Substitutions in a minibinder directed at a Thermonema 2Fe-2S ferredoxin

The starting design was a 74-residue minibinder that lay with its fourth and fifth helices against a loop-rich surface of the target, a 2Fe-2S ferredoxin from Thermonema. All structures and binding outcomes here were predicted by computer, not measured.

Target sequence: MPKLVIENLGGLSVEIQEGKTLLQNIQAAYVDWMHPCGGKGRCTGCKIQIVSGGEQLSPPSPQEQRFMTQGRLRSNERLACQCILTQGELRVLVPHECQLPHLHYHFKK

Starting design: GERIRRFARRFLRKYPDFFRENPDLRRVFRRYAERMDDDEDAMDEMRREFVGRDREAKEVFYEFQKEWLKFLDQ

Modelled complex:
Amino acid sequence: MPKLVIENLGGLSVEIQEGKTLLQNIQAAYVDWMHPCGGKGRCTGCKIQIVSGGEQLSPPSPQEQRFMTQGRLRSNERLACQCILTQGELRVLVPHECQLPHLHYHFKK
Amino acid sequence: GERIRRFARRFLRKYPDFFRENPDLRRVFRRYAERMDDDEDAMDEMRREFVGRDREAKEVFYEFQKEWLKFLDQ
Repeated sequence: MPKLVIENLGGLSVEIQEGKTLLQNIQAAYVDWMHPCGGKGRCTGCKIQIVSGGEQLSPPSPQEQRFMTQGRLRSNERLACQCILTQGELRVLVPHECQLPHLHYHFKK
Repeated sequence: GERIRRFARRFLRKYPDFFRENPDLRRVFRRYAERMDDDEDAMDEMRREFVGRDREAKEVFYEFQKEWLKFLDQ
């Protein structure tokens, strides 16, 4: 089963159901995530920074490509609401500008 | 539209001290929150202004996100 590891949430691991976006799986695991547009790719609030395993993600969506062209999404960043992971392990971190005020972001050890 | 403007005014009234102490963010909020239906960049521009300020502004934006998502479900 594909797996998402959020390194700066203490290495929290989320199992990925096939065919659902990363955001959908994160929400199903009751992990709070910034998503002001409601997961529609109309903002960059659900941004992830790829640590490893990014080659296993679906290609950037048209919405992500637009943000990349605008310089609002870096090449090592994706939108959790636009990503599908079908196999393997994806390791990410939540960039500071996307962190929620009530969560403690920290790396293991 | 008129529904969105009423929603935005109601939200401003929930945080009167915050917006009084941050008149620039009040102006940003009025600029973007009332245009969520016809400006595709409004949410992200408003997010950037609020979350870049300080922890209190980030908290206010997170509350806005929760209420906005509920508003969209109506």

Binder helix 4 and the loop before it presented acidic side chains to target Arg66 and Arg72, and the helix also met target Thr44. Helix 5 spanned the target loops bearing His35 and Pro101. Substitutions were made only in the binder, and each design was built on and compared with the best design so far.

1. The first design combined Arg55→Ala and Leu69→Met in helix 5. Arg55 had rested against target Pro101 and hydrogen-bonded to its backbone, while Leu69 had touched target His35. Computed binding went down sharply, and no reliable bound arrangement emerged. Alanine cannot supply a side-chain hydrogen bond, which may have contributed.

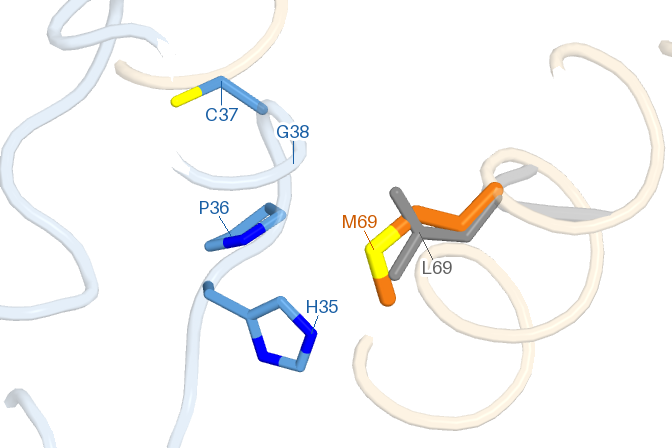
Leu69→Met, laid onto the earlier design's pose, with the old side chain in gray, the new in orange and target His35, Pro36, Cys37 and Gly38 in blue. In every panel, a dashed line is a polar contact in that particular model; the text goes by what most predictions agree on, which may be fewer bonds.

2. Met43→Leu altered a helix 4 residue that lay against target Pro36, and Leu69→Ala shortened the side chain beside target His35. The pair was predicted to be very harmful. The binder could not be placed with confidence, though shorter side chains plausibly covered this target loop less well.

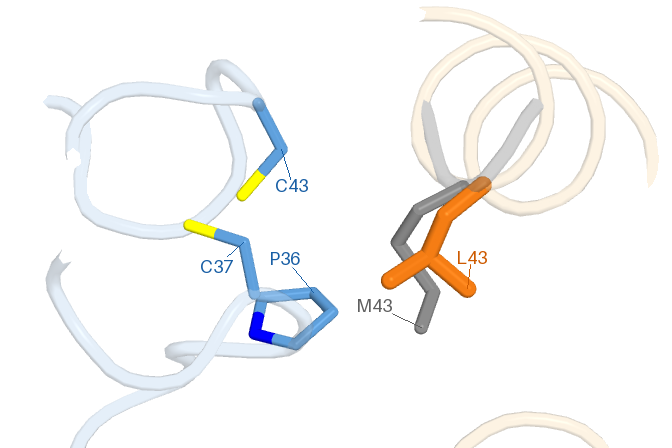
Met43→Leu beside target Pro36, Cys37 and Cys43.

3. This design carried Arg47→Trp, Arg55→Val, Lys58→Asp and Tyr62→Phe. Arg47 had hydrogen-bonded to target Thr44 and the Glu97 backbone; the other three had gathered around target Pro101, with Lys58 also bonding to the target's Gln99 backbone. Computed binding fell steeply, leaving no dependable structure. Removing several long hydrogen-bond donors at once was a likely cause.

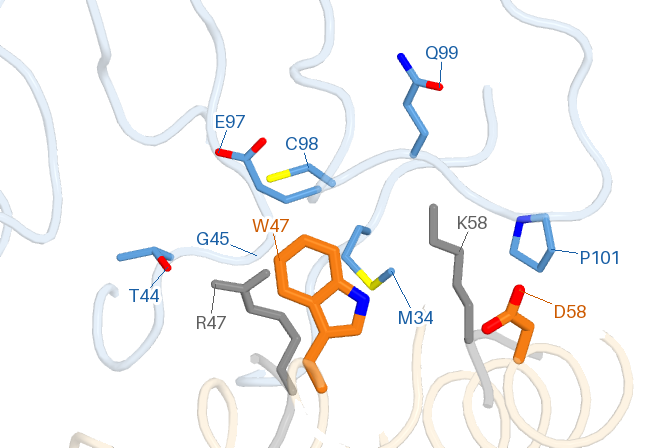
Arg47→Trp and Lys58→Asp with target Met34, Thr44, Glu97, Gln99 and Pro101.

4. Asp41→Trp replaced a helix 4 acid that formed salt bridges with target Arg66 and Arg72, while Leu69→Asn changed the neighbour of target His35. Computed binding went down, and the binder's position became uncertain. Tryptophan's lack of a charge to pair with the arginines offered one explanation.

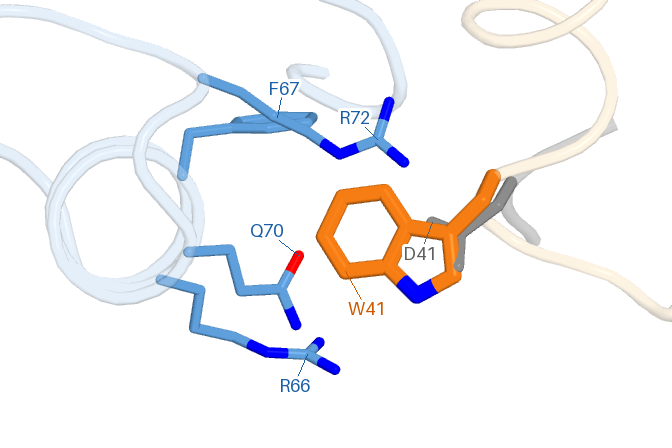
Asp41→Trp near target Arg66, Phe67, Gln70 and Arg72.

5. Glu40→Pro, in the loop before helix 4, accompanied Leu72→Glu near the end of helix 5. Glu40 had formed a salt bridge with target Arg66, whereas Leu72 had no persistent partner. The pair was predicted to be helpful and was carried forward. Pro40 only grazed target Arg42 and Arg66, but binder Glu72 formed salt bridges with target Lys40 and Arg42, and binder Glu45 gained one with target Arg72. The new charge pairs probably outweighed the lost one, and proline may have stiffened the loop.

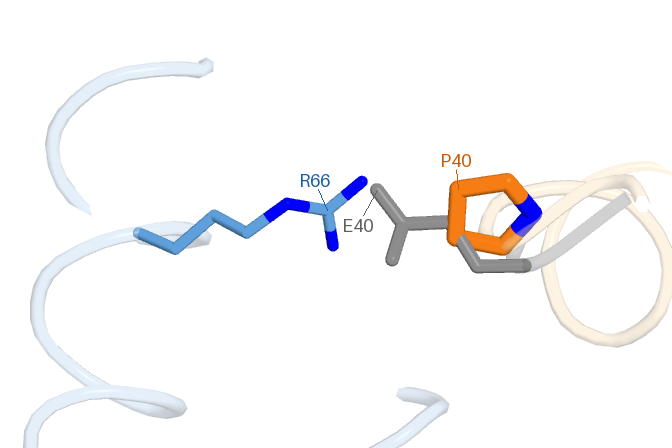
Glu40→Pro beside target Arg66.

6. Pro40→Lys and Asp41→Asn were combined with Lys58→Arg and Phe61→Val. Pro40 had brushed target Arg42 and Arg66, and Asp41 had paired with the latter. Lys58 had bonded to the target backbone at His96 and Gln99, and Phe61 had covered target Pro36. Computed binding dropped greatly, with no trustworthy placement. Adding a positive charge and removing a negative one beside target arginines was probably unfavourable.

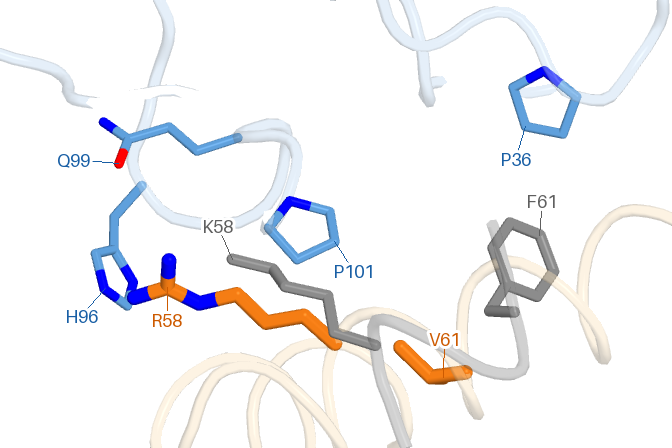
Lys58→Arg and Phe61→Val with target Pro36, His96, Gln99 and Pro101.

7. Asp41→Glu lengthened the acid paired with target Arg66. Arg47→Gln replaced a side chain that lay along target Met34 and Gly45 and hydrogen-bonded to Thr44. Together they were predicted to be strongly harmful. No convincing complex was obtained to explain this, although the retained acid suggested that its charge alone was insufficient.

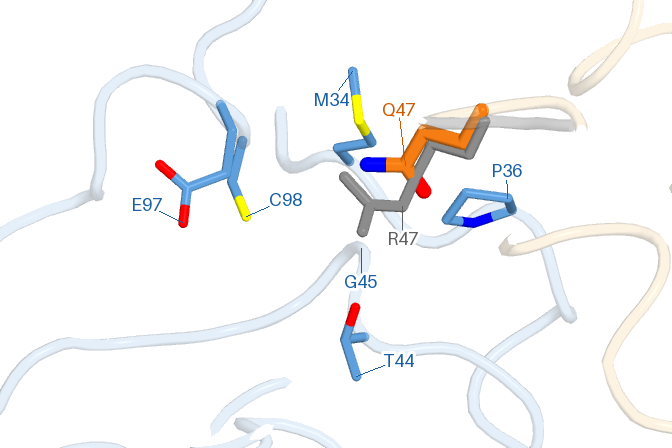
Arg47→Gln among target Met34, Pro36, Thr44, Gly45 and Glu97.

8. Asp44→Trp was made with Trp68→Tyr. Binder Asp44 had hydrogen-bonded to the backbone and side chain of target Thr44 and paired with target Arg72; Trp68 had only skimmed target Pro36. Computed binding went far down, and the binding mode was unresolved. A bulky ring probably could not stand in for a small, closely bonded carboxylate.

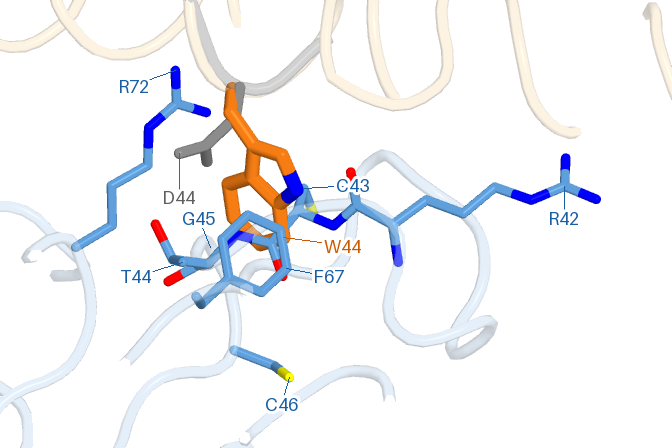
Asp44→Trp, laid onto the earlier design's pose, with target Cys43, Thr44, Phe67 and Arg72.

9. Glu59→Thr and Glu72→Arg changed two helix 5 acids, the first lying against target Pro101 and the second bridging target Lys40 and Arg42. The predicted effect was severely harmful. The new contacts could not be assigned, but an arginine facing those basic target residues would be expected to turn attraction into repulsion.

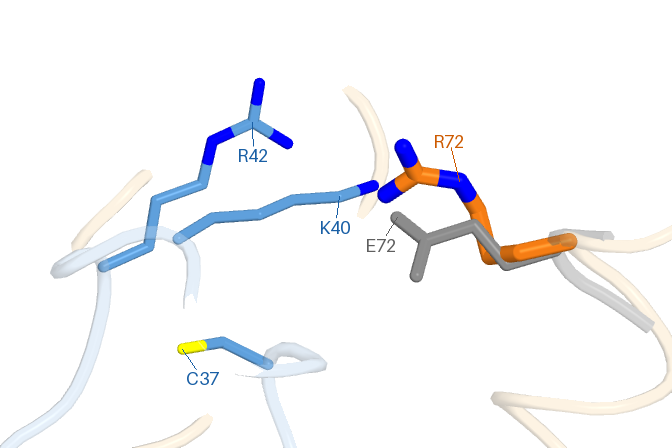
Glu72→Arg, laid onto the earlier design's pose, near target Cys37, Lys40 and Arg42.

10. This design introduced Glu45→Ala, Arg55→Asn, Glu59→Val and Leu69→Tyr. Glu45 had paired with target Arg72, Arg55 and Glu59 had touched target Pro101, and Leu69 had met target His35. Computed binding declined sharply, and the binder found no well-defined position. The loss of a salt bridge and disturbed helix 5 packing may both have mattered.

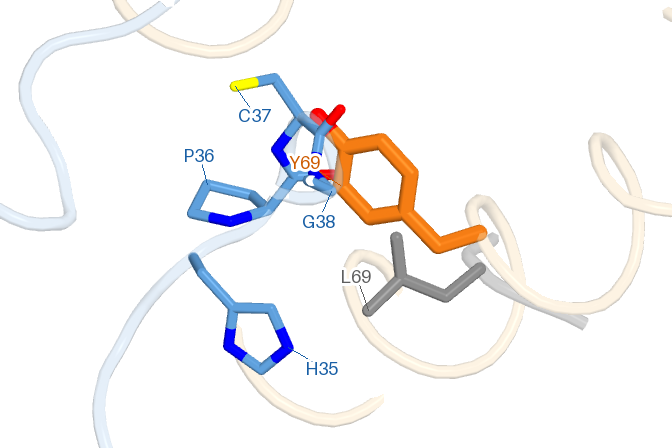
Leu69→Tyr, laid onto the earlier design's pose, beside target His35, Pro36, Cys37 and Gly38.

11. Arg47→His was joined by Tyr62→Trp, Gln65→Asn and Leu69→Asn. Arg47 had contacted target Met34, Thr44 and Gly45, and Tyr62 had touched target Leu100 and His102. Gln65 and Leu69 had both met target His35, the former bonding to its backbone. Computed binding went up greatly, and all four substitutions were kept. His47 retained contact with target Gly45, while Trp62 spread across target Asp32, Trp33, Met34 and His35 as well as Leu100 and His102. Asn65 bonded to both the backbone and side chain of target His35, and Asn69 to the target backbone at His35, Pro36 and Gly38. A broad ring and short amides seemed to complement this loop and its available backbone groups, although no substitution could be credited alone; Asn69 had also been present in design 4.

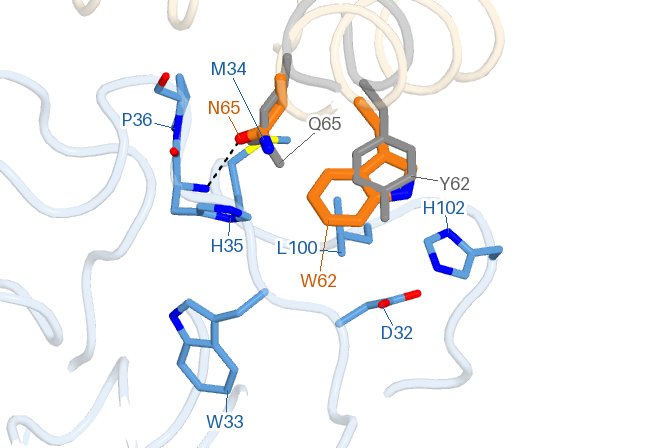
Tyr62→Trp and Gln65→Asn with target Asp32 through Pro36, Leu100 and His102.

12. Asp41→Trp, Val51→Lys, Trp62→Leu and Asn65→Val came together. Asp41 had engaged target Arg66 and Gln70, Val51 had touched target Glu97, and Trp62 and Asn65 had held the target's His35 loop. The set was predicted to be very harmful. Trp41 lay against target Arg42, Lys51 scarcely reached target Thr44, Leu62 met only target Leu100 and Pro101, and Val65 only target Pro36. Lost polar bonds and reduced loop coverage probably shared responsibility.

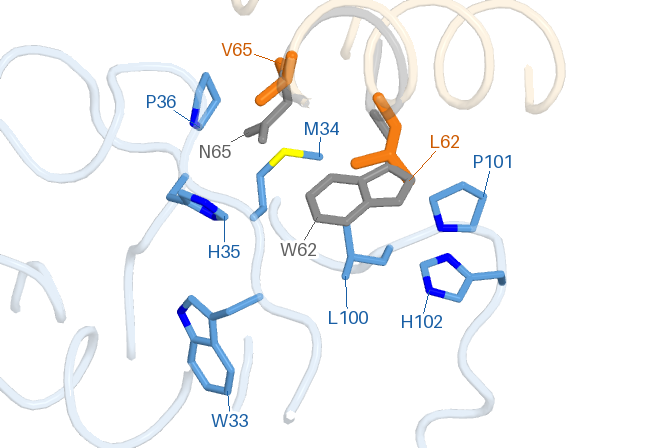
Trp62→Leu and Asn65→Val with target Trp33 through Pro36 and Leu100 through His102.

13. Glu45→Asp shortened an acid paired with target Arg72, and Phe61→Met replaced a ring resting on target Met34 and Pro36. Computed binding went up, making this the best design so far. Both new residues kept the same partners, while binder His47 gained contact with target Pro36 and binder Met43 lost contact with target Cys43. Flexible methionine may have allowed a closer fit, but the contacts did not clearly explain the gain.

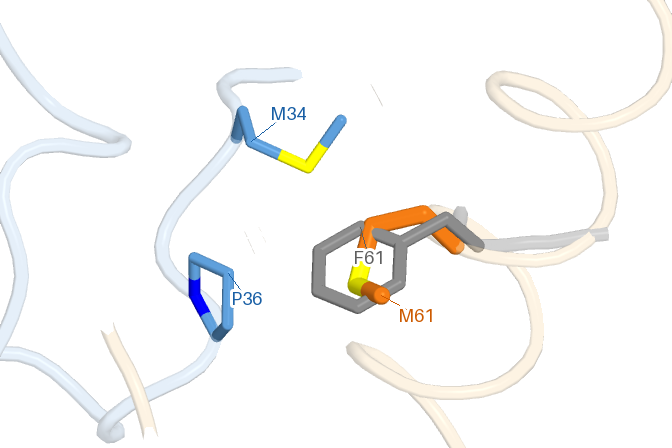
Phe61→Met beside target Met34 and Pro36.

14. Asp41→Tyr was paired with Lys58→Ala. Asp41 had formed a salt bridge with target Arg66 and a hydrogen bond with Gln70; Lys58 had bonded to the target backbone at His96 and Gln99. The substitutions were predicted to be harmful. Tyr41 lay against target Arg66, Phe67, Gln70 and Arg72, and Ala58 touched only target Pro101. The added packing apparently did not repay the lost polar interactions.

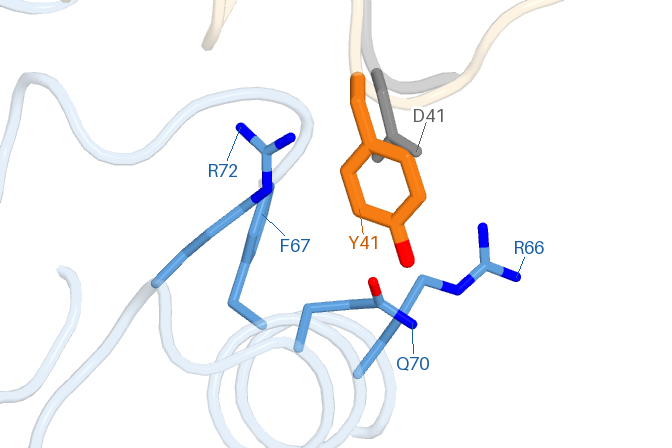
Asp41→Tyr with target Arg66, Phe67, Gln70 and Arg72.

15. This design contained Met36→Trp in helix 3, Val51→Ala, Glu59→Lys and Trp62→Met. Binder Met36 and Val51 had made only glancing contacts, whereas Glu59 had rested on target Pro101 and Trp62 had spanned the target's His35 and Leu100 loops. Computed binding fell heavily, and no credible complex resulted. Removal of the broad tryptophan ring was a plausible cause, though it was not tested alone.

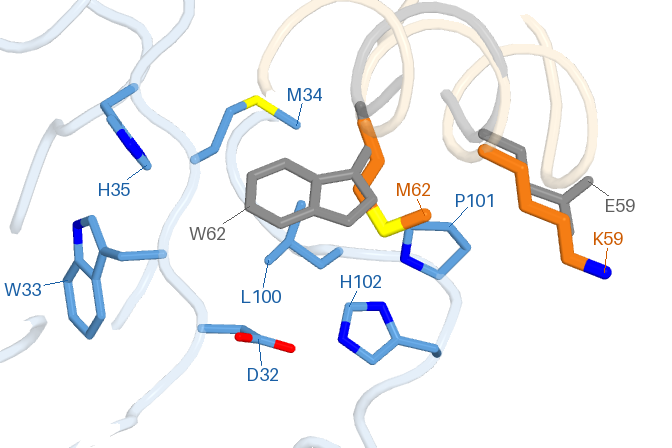
Trp62→Met and Glu59→Lys with target Asp32 through His35 and Leu100 through His102.

16. Asp45→Tyr, Arg48→Met, Glu59→Asp and Glu72→Tyr were made together. Asp45 and Glu72 had paired with target Arg72 and Lys40, respectively; Arg48 had sat near the like-charged target Arg72, and Glu59 against target Pro101. The combination was predicted to be highly harmful. Each tyrosine touched its predecessor's partner without a salt bridge, Met48 grazed target Thr44, and Asp59 stayed on target Pro101. Any relief of repulsion was probably outweighed by the loss of charge pairing.

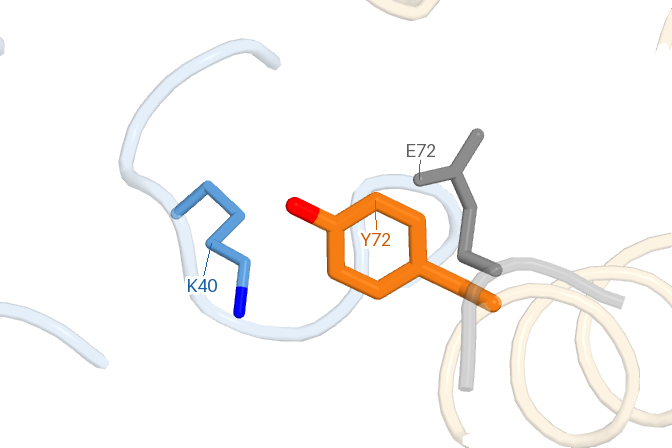
Glu72→Tyr beside target Lys40.

17. Met43→Glu and His47→Asn altered helix 4, where Met43 had covered target Pro36 and Cys37, and His47 had met target Met34, Pro36 and Gly45. Computed binding went down steeply. Glu43 gained a salt bridge with target Arg42 but left Pro36, and Asn47 touched target Pro36 alone. This largely nonpolar patch seemed to need packing more than another charge pair.

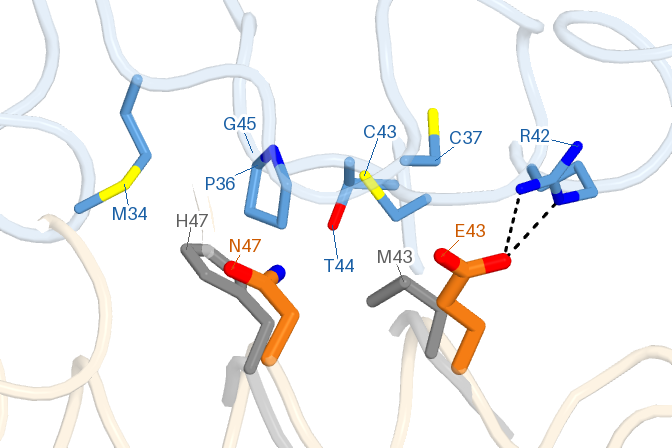
Met43→Glu and His47→Asn with target Met34, Pro36, Cys37, Arg42 and Gly45.

18. Arg48→Trp, Arg55→Met and Lys58→Arg accompanied the reversion Met61→Phe. Arg48 had been near target Arg72, Arg55 and Lys58 had bonded to the target backbone between His96 and Pro101, and Met61 had covered target Met34 and Pro36. Computed binding decreased. Trp48 reached target Glu97, Arg58 kept the backbone bonds and Phe61 kept the same partners, but Met55 hardly met target Pro101. The missing hydrogen bond there may have contributed, as may the separation of binder His47 from target Pro36 and Gly45.

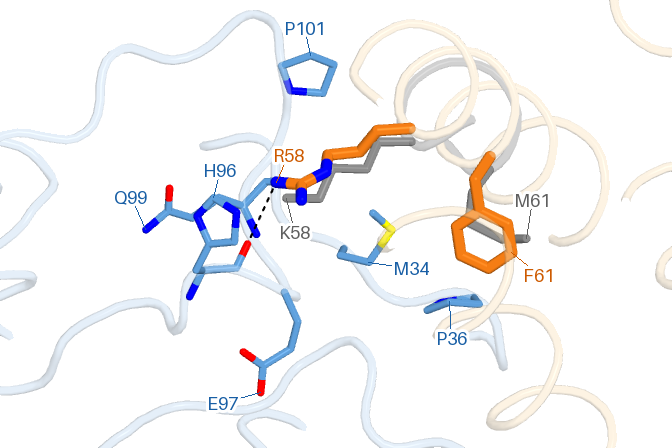
Lys58→Arg and Met61→Phe with target Met34, Pro36, His96, Gln99 and Pro101.

19. Asp44→Glu lengthened the acid bonded to target Thr44 and Arg72, and Asn65→Ser shortened the residue lying along target Met34, His35 and Pro36. The pair was predicted to be harmful. Glu44 kept the hydrogen bonds to target Thr44 but lost the salt bridge. Ser65 merely touched target His35, and binder Asn69 lost its bonds to the target backbone. Side-chain length thus appeared to matter at one or both positions.

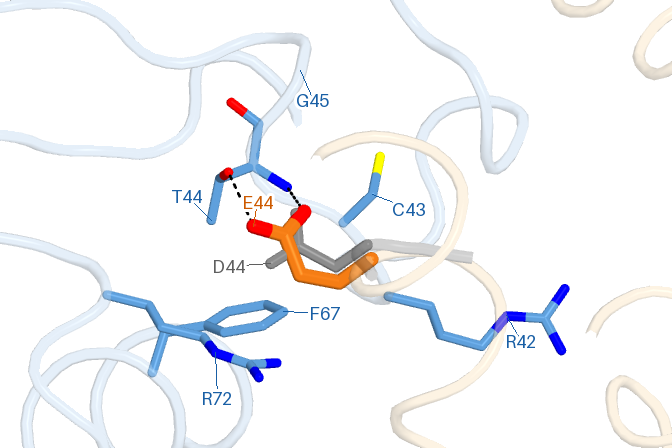
Asp44→Glu among target Cys43, Thr44, Phe67 and Arg72.

Design 13 was the best overall, with a confidently modelled interface and computed binding far above that of the starting design. It carried Glu40→Pro, Glu45→Asp, Arg47→His, Phe61→Met, Tyr62→Trp, Gln65→Asn, Leu69→Asn and Leu72→Glu.

Final design: GERIRRFARRFLRKYPDFFRENPDLRRVFRRYAERMDDDPDAMDDMHREFVGRDREAKEVMWEFNKEWNKFEDQ

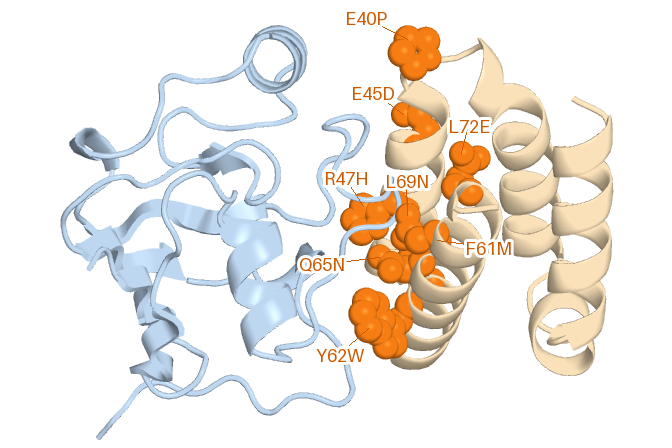
The whole final complex, with the target in pale blue, the binder in pale orange and side chains that differ from the start as orange spheres.

Because substitutions always came in groups, the preferences of single positions remained inferences. The predictions favoured binder acids opposite the target's basic residues: Asp41 facing Arg66, Asp44 and Asp45 facing Arg72, and Glu72 facing Lys40, with the short Asp44 also bonding to target Thr44. Around target Pro36 they favoured packing by binder Met43, His47 and Met61. On helix 5 they favoured a broad aromatic, Trp62, spanning two target loops; short amides, Asn65 and Asn69, bonding to the target backbone at His35 and Gly38; and long donors, Arg55 and Lys58, reaching the target backbone at His96, Gln99 and Pro101. They disfavoured exchanging the paired acids for aromatic or basic residues, placing a charge at binder position 43, shrinking the side chains at 62 and 65, and giving up hydrogen bonds to the target's backbone.